Changing an antibody Fv against a nucleotidyltransferase domain

The starting design was an antibody Fv modelled against a nucleotidyltransferase domain-containing protein from Saprospirales. All structures and effects on binding here were computed predictions, not measurements.

Target: MEKSIHNDPLIKKLGEYFDNQPIVKVYLFGSFAKHKQREDSDIDLYVEFDPNVPIGLEYVKIYLDLKELTGREVDLVTEKSISKYIKSRVEKEKILIYERKAA

Starting Fv: VH: QVQLVQSGGEVKKPGASVKVSCKASGYNFGIRYISWVRQAPGQGLEWMGWIRVADGGTNYEQKFQGRVTMTTDTSTGTAYMELRSLTSDDTAVYYCARTFIFEGDETLIGFMDVWGQGTTVTVSS VL: DIQLTQSPDSLAVSLGERATINCKSSQSHPNPLLQLLSLAWYQQKPGQPPKLLIYWGSNRQSGVPDRFSGSGSGTDFTLTISSLQAEDVAVYYCQQSLQLPFTFGGGTKVDIK

In silico complex, binder last:
Amino acid sequence: MEKSIHNDPLIKKLGEYFDNQPIVKVYLFGSFAKHKQREDSDIDLYVEFDPNVPIGLEYVKIYLDLKELTGREVDLVTEKSISKYIKSRVEKEKILIYERKAA
Amino acid sequence: QVQLVQSGGEVKKPGASVKVSCKASGYNFGIRYISWVRQAPGQGLEWMGWIRVADGGTNYEQKFQGRVTMTTDTSTGTAYMELRSLTSDDTAVYYCARTFIFEGDETLIGFMDVWGQGTTVTVSS
Amino acid sequence: DIQLTQSPDSLAVSLGERATINCKSSQSHPNPLLQLLSLAWYQQKPGQPPKLLIYWGSNRQSGVPDRFSGSGSGTDFTLTISSLQAEDVAVYYCQQSLQLPFTFGGGTKVDIK
Repeated sequence: MEKSIHNDPLIKKLGEYFDNQPIVKVYLFGSFAKHKQREDSDIDLYVEFDPNVPIGLEYVKIYLDLKELTGREVDLVTEKSISKYIKSRVEKEKILIYERKAA
Repeated sequence: QVQLVQSGGEVKKPGASVKVSCKASGYNFGIRYISWVRQAPGQGLEWMGWIRVADGGTNYEQKFQGRVTMTTDTSTGTAYMELRSLTSDDTAVYYCARTFIFEGDETLIGFMDVWGQGTTVTVSS
Repeated sequence: DIQLTQSPDSLAVSLGERATINCKSSQSHPNPLLQLLSLAWYQQKPGQPPKLLIYWGSNRQSGVPDRFSGSGSGTDFTLTISSLQAEDVAVYYCQQSLQLPFTFGGGTKVDIK
């Protein structure tokens, strides 16, 4: 039952953005995933990058672009950066908001 | 909002140890690094090292290697820095700082966006 | 280790005038964008912790007035305060993250003339 989040204009705008990036999947978690966000809440994103593309300075560009697109602070989290203590919580609450279509 | 609150000031004798705490709130503690930076009286800033909260990995500046231990307690959202074998040269204000780090392929960039209030450690003989 | 040399050590500027603080790195990186992105600037007022002003060379931290700007070319970096205000009296530090250990410049004290 994720239709309400996928119909959010911001989520659709983010999806269009991700299409142009070396990103294969993005999940929302935290307060936005639980519909408990406040006006000043960070947007927590768990991102899977294309494993065939070295990710260097593109991370910086993506981070800054997401701050501009959302107007909020962004937690841009990857498998390498996620602690074991929050991983199980993220797996329970994460909502897939973007997946790259197969070619 | 995001806040780092440190333990109170301490007076120590040479040869003793000090352990400073840094309580984080207002953000997801597990997704950022914590750096420790010190400032001797009338002097500039000196980076001591960091801890990557996600896995407990540390990196210490060489002059502190063997004397410093940085740890976290993720259940309380608290970072700790212990400095051993104190001398008068260790008299300083010690800061914890939330640190953004990106480590990519041959790429390292980072900055310290939120700082604790500082903990004064005085080492007197 | 990368040394950061700040100049001047101290600077007196009239209210409303431009203050310019320089930071020079002892080492370069072949990618000029990475060189710039590795630099941050901090403000420290007496008795207070440092406060982040500029990250990634030229990006202002949230809440920092637009009179503060950062720029750089090669190993030379500049923090500019376009119109000095009374509350800008502080010591300013640059910091590099191009390699560990992170290092800071020696600081530049800015005062009102």

Numbering runs sequentially along each chain, and residues marked heavy or light belong to the antibody. The light chain lay against the target's helical residues L57, V60, Y63, L64 and K67, while heavy F100 and F102 met the neighbouring Y59. Heavy I31 rested on the target's D75, V77 and I86, and heavy R32 formed a salt bridge with D75. Each design was compared with the template, the best sequence up to that point.

The first mutation was heavy F102W in CDR-H3, where phenylalanine had packed against the target's G56 and Y59. The variant's predicted grip was about as tight as before, so the template stayed. Tryptophan also reached the target's I55 and hydrogen-bonded to the G56 backbone, suggesting room for a larger ring but little need for one.

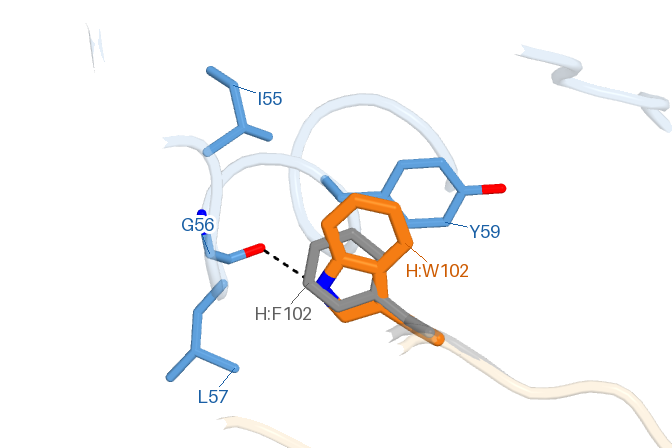
Heavy F102W beside target I55, G56, L57 and Y59, with the old side chain gray, the new one orange and the target blue. Each close-up shows one of several predicted models, with close polar atoms joined by dashes; the discussion ignores those that don't recur across predictions.

The next design combined heavy N28Y, A54G and F100H. On the target, the asparagine had grazed F29 and R89, the alanine had rested on S83, and the phenylalanine on Y59 and Y63. The variant gained predicted affinity and became the template. Heavy Y28 packed on the target's F29, G30 and I86 and hydrogen-bonded to E93. Heavy G54 and H100 formed hydrogen bonds to target S83 and Y59 respectively, and heavy R52 to the target's S81 backbone. Any of the three mutations could have contributed.

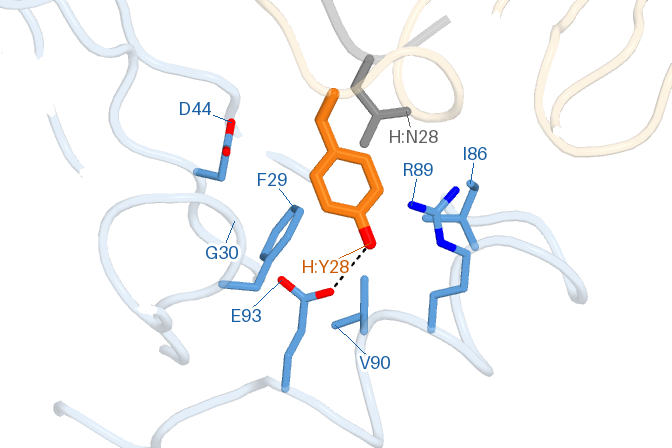
Heavy N28Y near target F29, G30, I86, R89 and E93.

Heavy I31L, G104L and L108S came next. The isoleucine had touched the target's F29, D75 and V77, the glycine had brushed its K80, and the leucine had no lasting contact. Predicted affinity stood about level with the template's, and none was kept. Heavy L31 added target I86 and heavy L104 skimmed the surface around target L57, but heavy H100 lost its hold on target Y59 and Y63. Gains and losses may have cancelled.

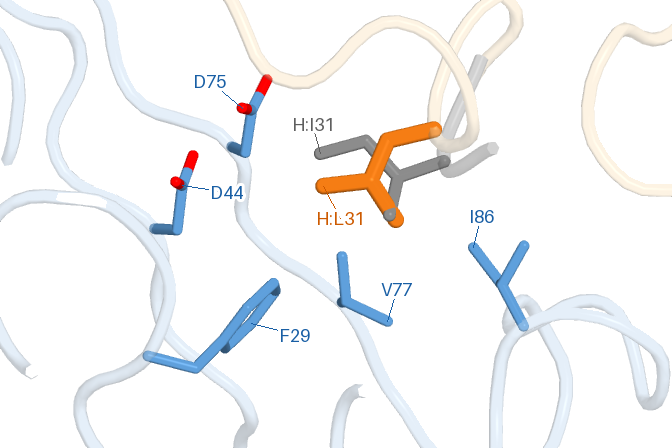
Heavy I31L near target F29, D75, V77 and I86.

Heavy Y28F was paired with light Y55R, altering tyrosines that had hydrogen-bonded to the target's E93 and K67 respectively. On this prediction, binding would be far weaker, and the pair was dropped. The complex could not be placed reliably. Losing a hydroxyl, or bringing a positive charge near the target's K67, might have been responsible.

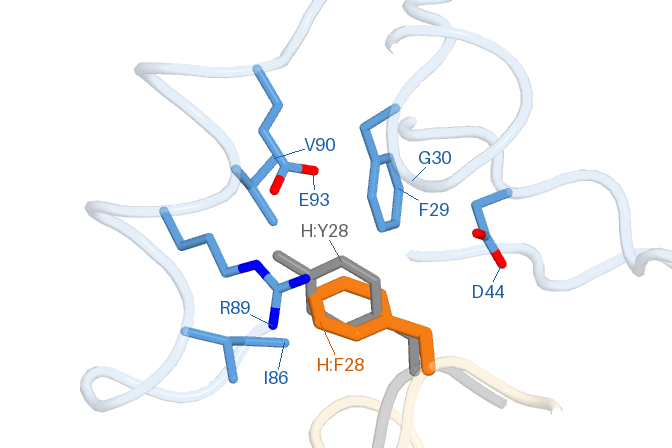
Heavy Y28F near target F29, G30, I86 and E93.

Heavy Y27D, G104E and D105N changed peripheral residues: the first had lightly touched the target's D42, the others its K80. The modelled grip was far looser than before, and the template stood. No dependable pose emerged. A new carboxylate near the target's D42 could have been repelled, although that mutation was not tested separately.

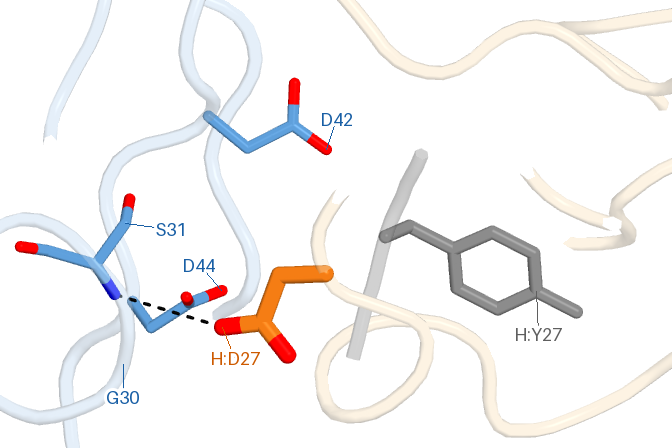
Heavy Y27D near target G30, S31, D42 and D44.

Heavy G104L was then made alone, replacing the glycine that had brushed the target's K80. This variant gained predicted affinity and became the template. Leucine settled on the target's G56 and L57, and heavy F102 reached target V60. Covering this nonpolar patch apparently outweighed the loss of heavy H100's hydrogen bond to target Y59.

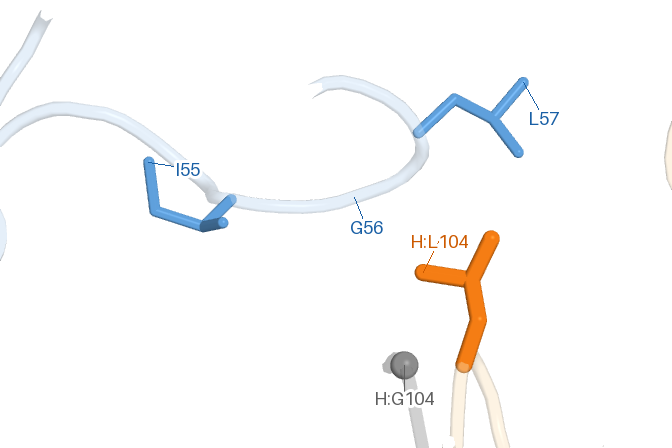
Heavy G104L beside target I55, G56 and L57.

Heavy I31L was combined with light L33F. The isoleucine had packed on the target's F29, D75, V77 and I86, and the leucine on its L57. Predicted affinity stood below the template's, and both were discarded. The new side chains kept the same partners, so contacts did not explain the decline. Heavy I31L had also accompanied G104L when that mutation brought no gain, which cast suspicion on it without isolating it.

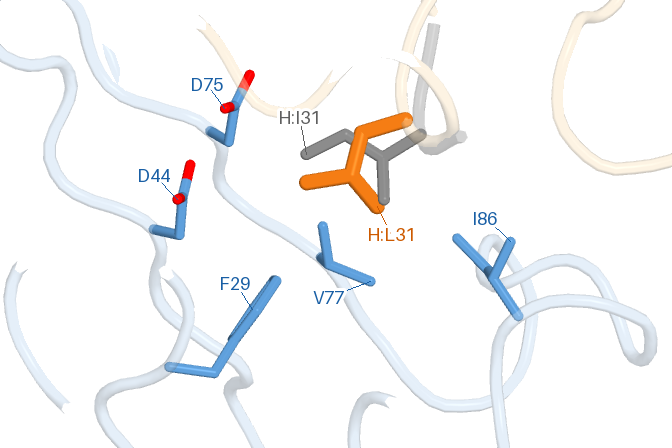
Heavy I31L among target F29, D75, V77 and I86.

Heavy Y28N restored the original CDR-H1 residue, removing a tyrosine that had packed on the target's F29 and G30 and hydrogen-bonded to R89 and E93. On this prediction, binding would be far weaker, so tyrosine stayed. Asparagine held only the bond to target R89. The site seemed to need a ring to cover the surface and a polar tip long enough to reach target E93.

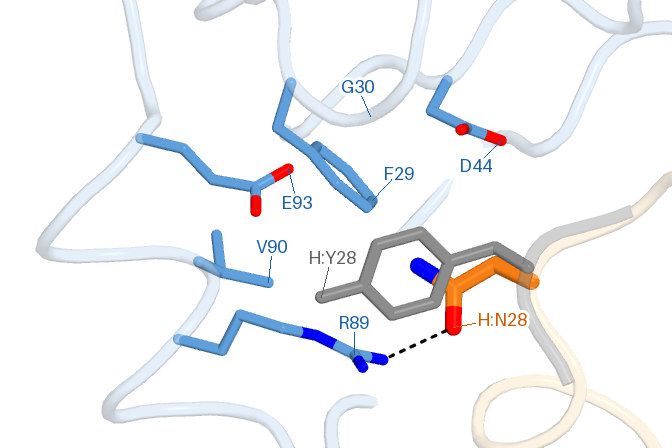
Heavy Y28N near target F29, G30, R89 and E93.

Heavy I31Y, R52K and G54R were made together. The isoleucine had sat against the target's F29, D75, V77 and I86, while the arginine and glycine had hydrogen-bonded to its S81 and S83. The predicted grip was far looser, and the design was set aside. With no trustworthy pose, crowding by the larger side chains was only a possible explanation.

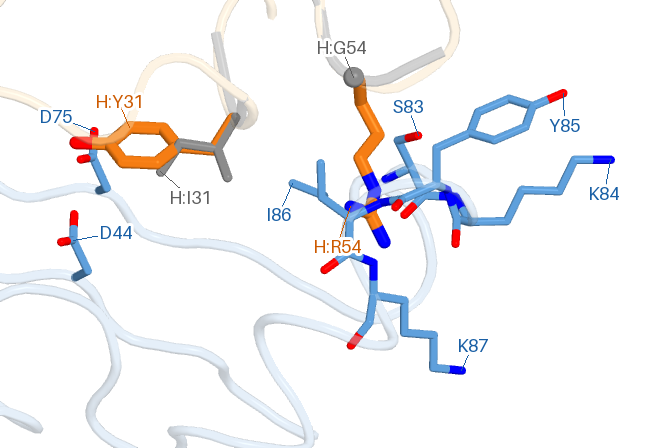
Heavy I31Y and G54R laid onto the template's pose, near target D75, S83, Y85 and I86.

Light Y55P replaced a framework tyrosine that had packed on the target's L64 and hydrogen-bonded to K67. The variant lost predicted affinity and was not kept. Proline made no lasting contact, probably because it lacked both the reach and the hydroxyl to engage this helix.

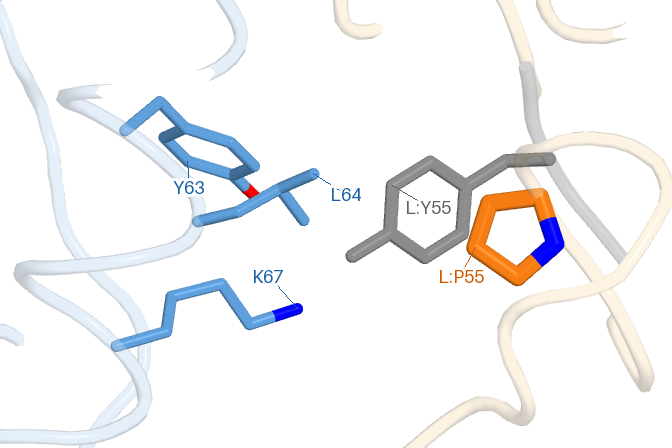
Light Y55P near target Y63, L64 and K67.

Heavy H100Y and I109L both lay in CDR-H3. The histidine had packed on the target's Y59 and Y63, whereas the isoleucine had no stable partner. Predicted affinity stood above the template's, and both were carried forward. Heavy Y100 packed on target Y63 and hydrogen-bonded to target Y59 and the L76 backbone, while light Q61 gained a bond to target K67. The tyrosine's reach and hydroxyl offered a plausible explanation, but an indirect effect of heavy L109, still off the interface, could not be excluded.

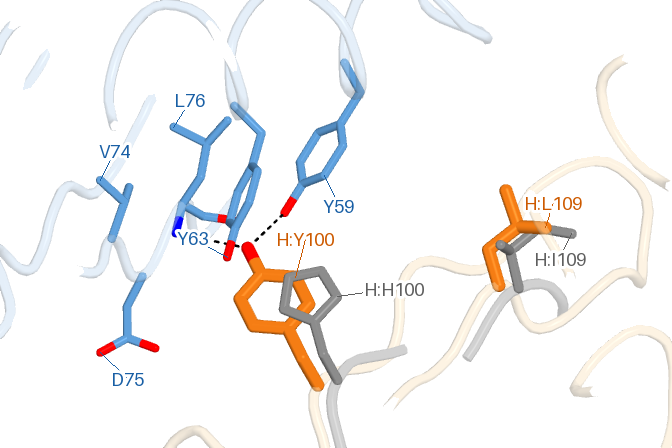
Heavy H100Y and I109L, with target Y59, Y63, D75 and L76.

Heavy G54Y put a ring in CDR-H2 where glycine had just skimmed the target's S83, Y85 and I86. On this prediction, binding would be far weaker, and glycine stayed. Tyrosine packed on target S83 and I86, but heavy R52 and Y100 lost their bonds to the target's backbone. The added bulk may have shifted the heavy chain out of position.

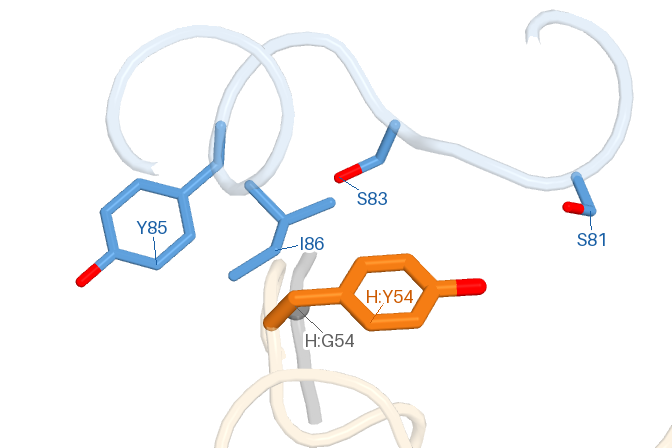
Heavy G54Y near target S81, S83, Y85 and I86.

Heavy G54I placed a branched aliphatic side chain at the same lightly touching position. The modelled grip was far looser, leaving the template unchanged. Isoleucine also met the target's S83 and I86, and the same backbone bonds disappeared, pointing to size rather than aromatic character as the trouble.

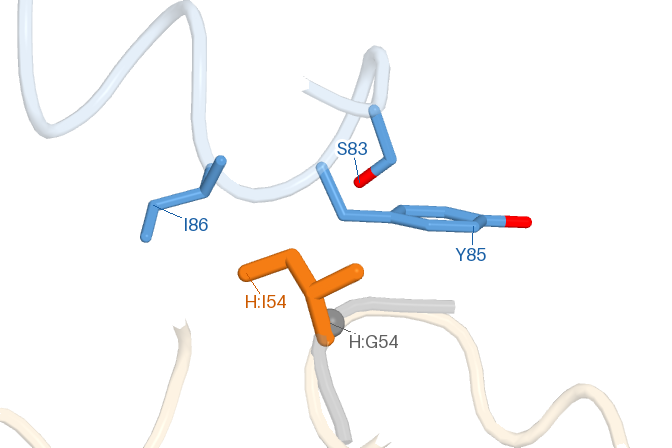
Heavy G54I near target S83, Y85 and I86.

Heavy L104F enlarged the residue lying on the target's G56 and L57. The variant roughly kept its predicted affinity, and leucine was retained. Phenylalanine covered the same residues, suggesting that either hydrophobic shape served.

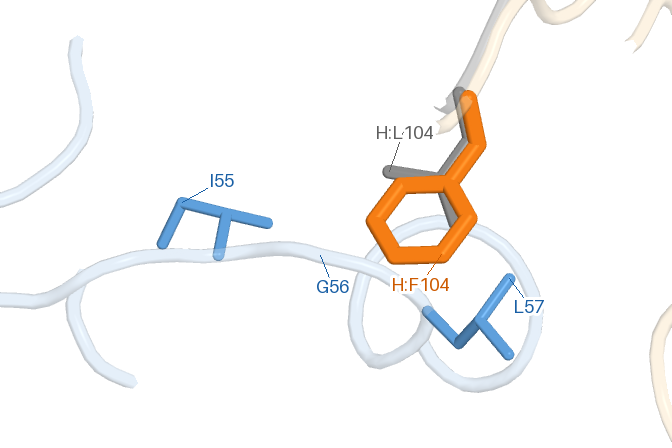
Heavy L104F beside target I55, G56 and L57.

Heavy G54R, on its own, introduced a long charged side chain beside the target's S83, Y85 and I86. Predicted affinity stood far below the template's, and the mutation was rejected. No reliable pose was found, consistent with a site too cramped for large residues. This mutation alone could have accounted for the decline of the earlier triple variant containing it.

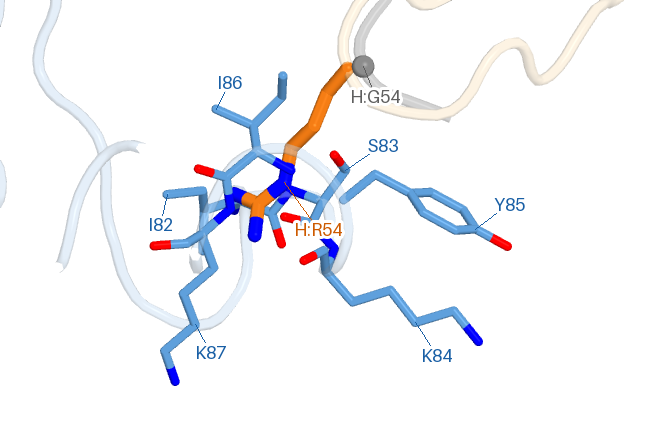
Heavy G54R laid onto the template's pose, near target S83, K84, Y85 and I86.

The best design overall differed from the start by heavy N28Y, A54G, F100Y, G104L and I109L. Its interface was modelled with confidence, and its predicted binding was far stronger than the starting design's.

Final Fv: VH: QVQLVQSGGEVKKPGASVKVSCKASGYYFGIRYISWVRQAPGQGLEWMGWIRVGDGGTNYEQKFQGRVTMTTDTSTGTAYMELRSLTSDDTAVYYCARTYIFELDETLLGFMDVWGQGTTVTVSS VL: DIQLTQSPDSLAVSLGERATINCKSSQSHPNPLLQLLSLAWYQQKPGQPPKLLIYWGSNRQSGVPDRFSGSGSGTDFTLTISSLQAEDVAVYYCQQSLQLPFTFGGGTKVDIK

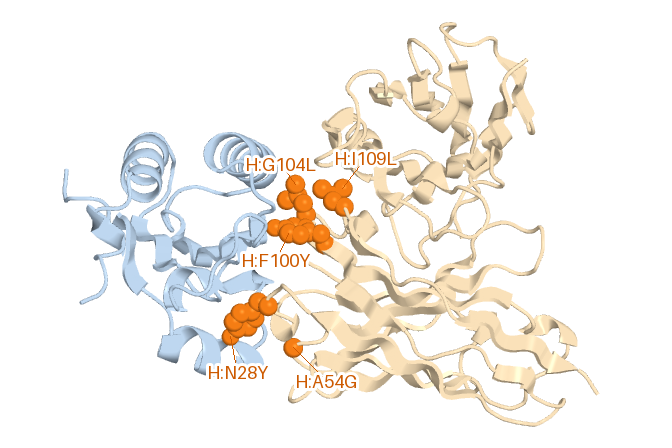
The final complex, with the target pale blue, the antibody pale orange and the changed side chains as orange spheres.

Against this target, the predictions favored aromatic residues with polar tips: tyrosine at heavy 28 for the target's F29 and E93, at heavy 100 for its Y59, Y63 and L76 backbone, and at light 55 for its L64 and K67. They favored hydrophobic cover from target G56 to L64, supplied by leucine or phenylalanine at heavy 104, a ring at heavy 102, and light L33, L37 and W56. Heavy I31 remained on the target's F29, V77 and I86, while heavy R32 and R98 paired with its D75 and D42. Heavy 54 fared best as glycine, apparently letting heavy R52 reach the target's backbone. The changes to avoid were bulk at heavy 54 and replacement of the tyrosines at heavy 28 or light 55 with short side chains.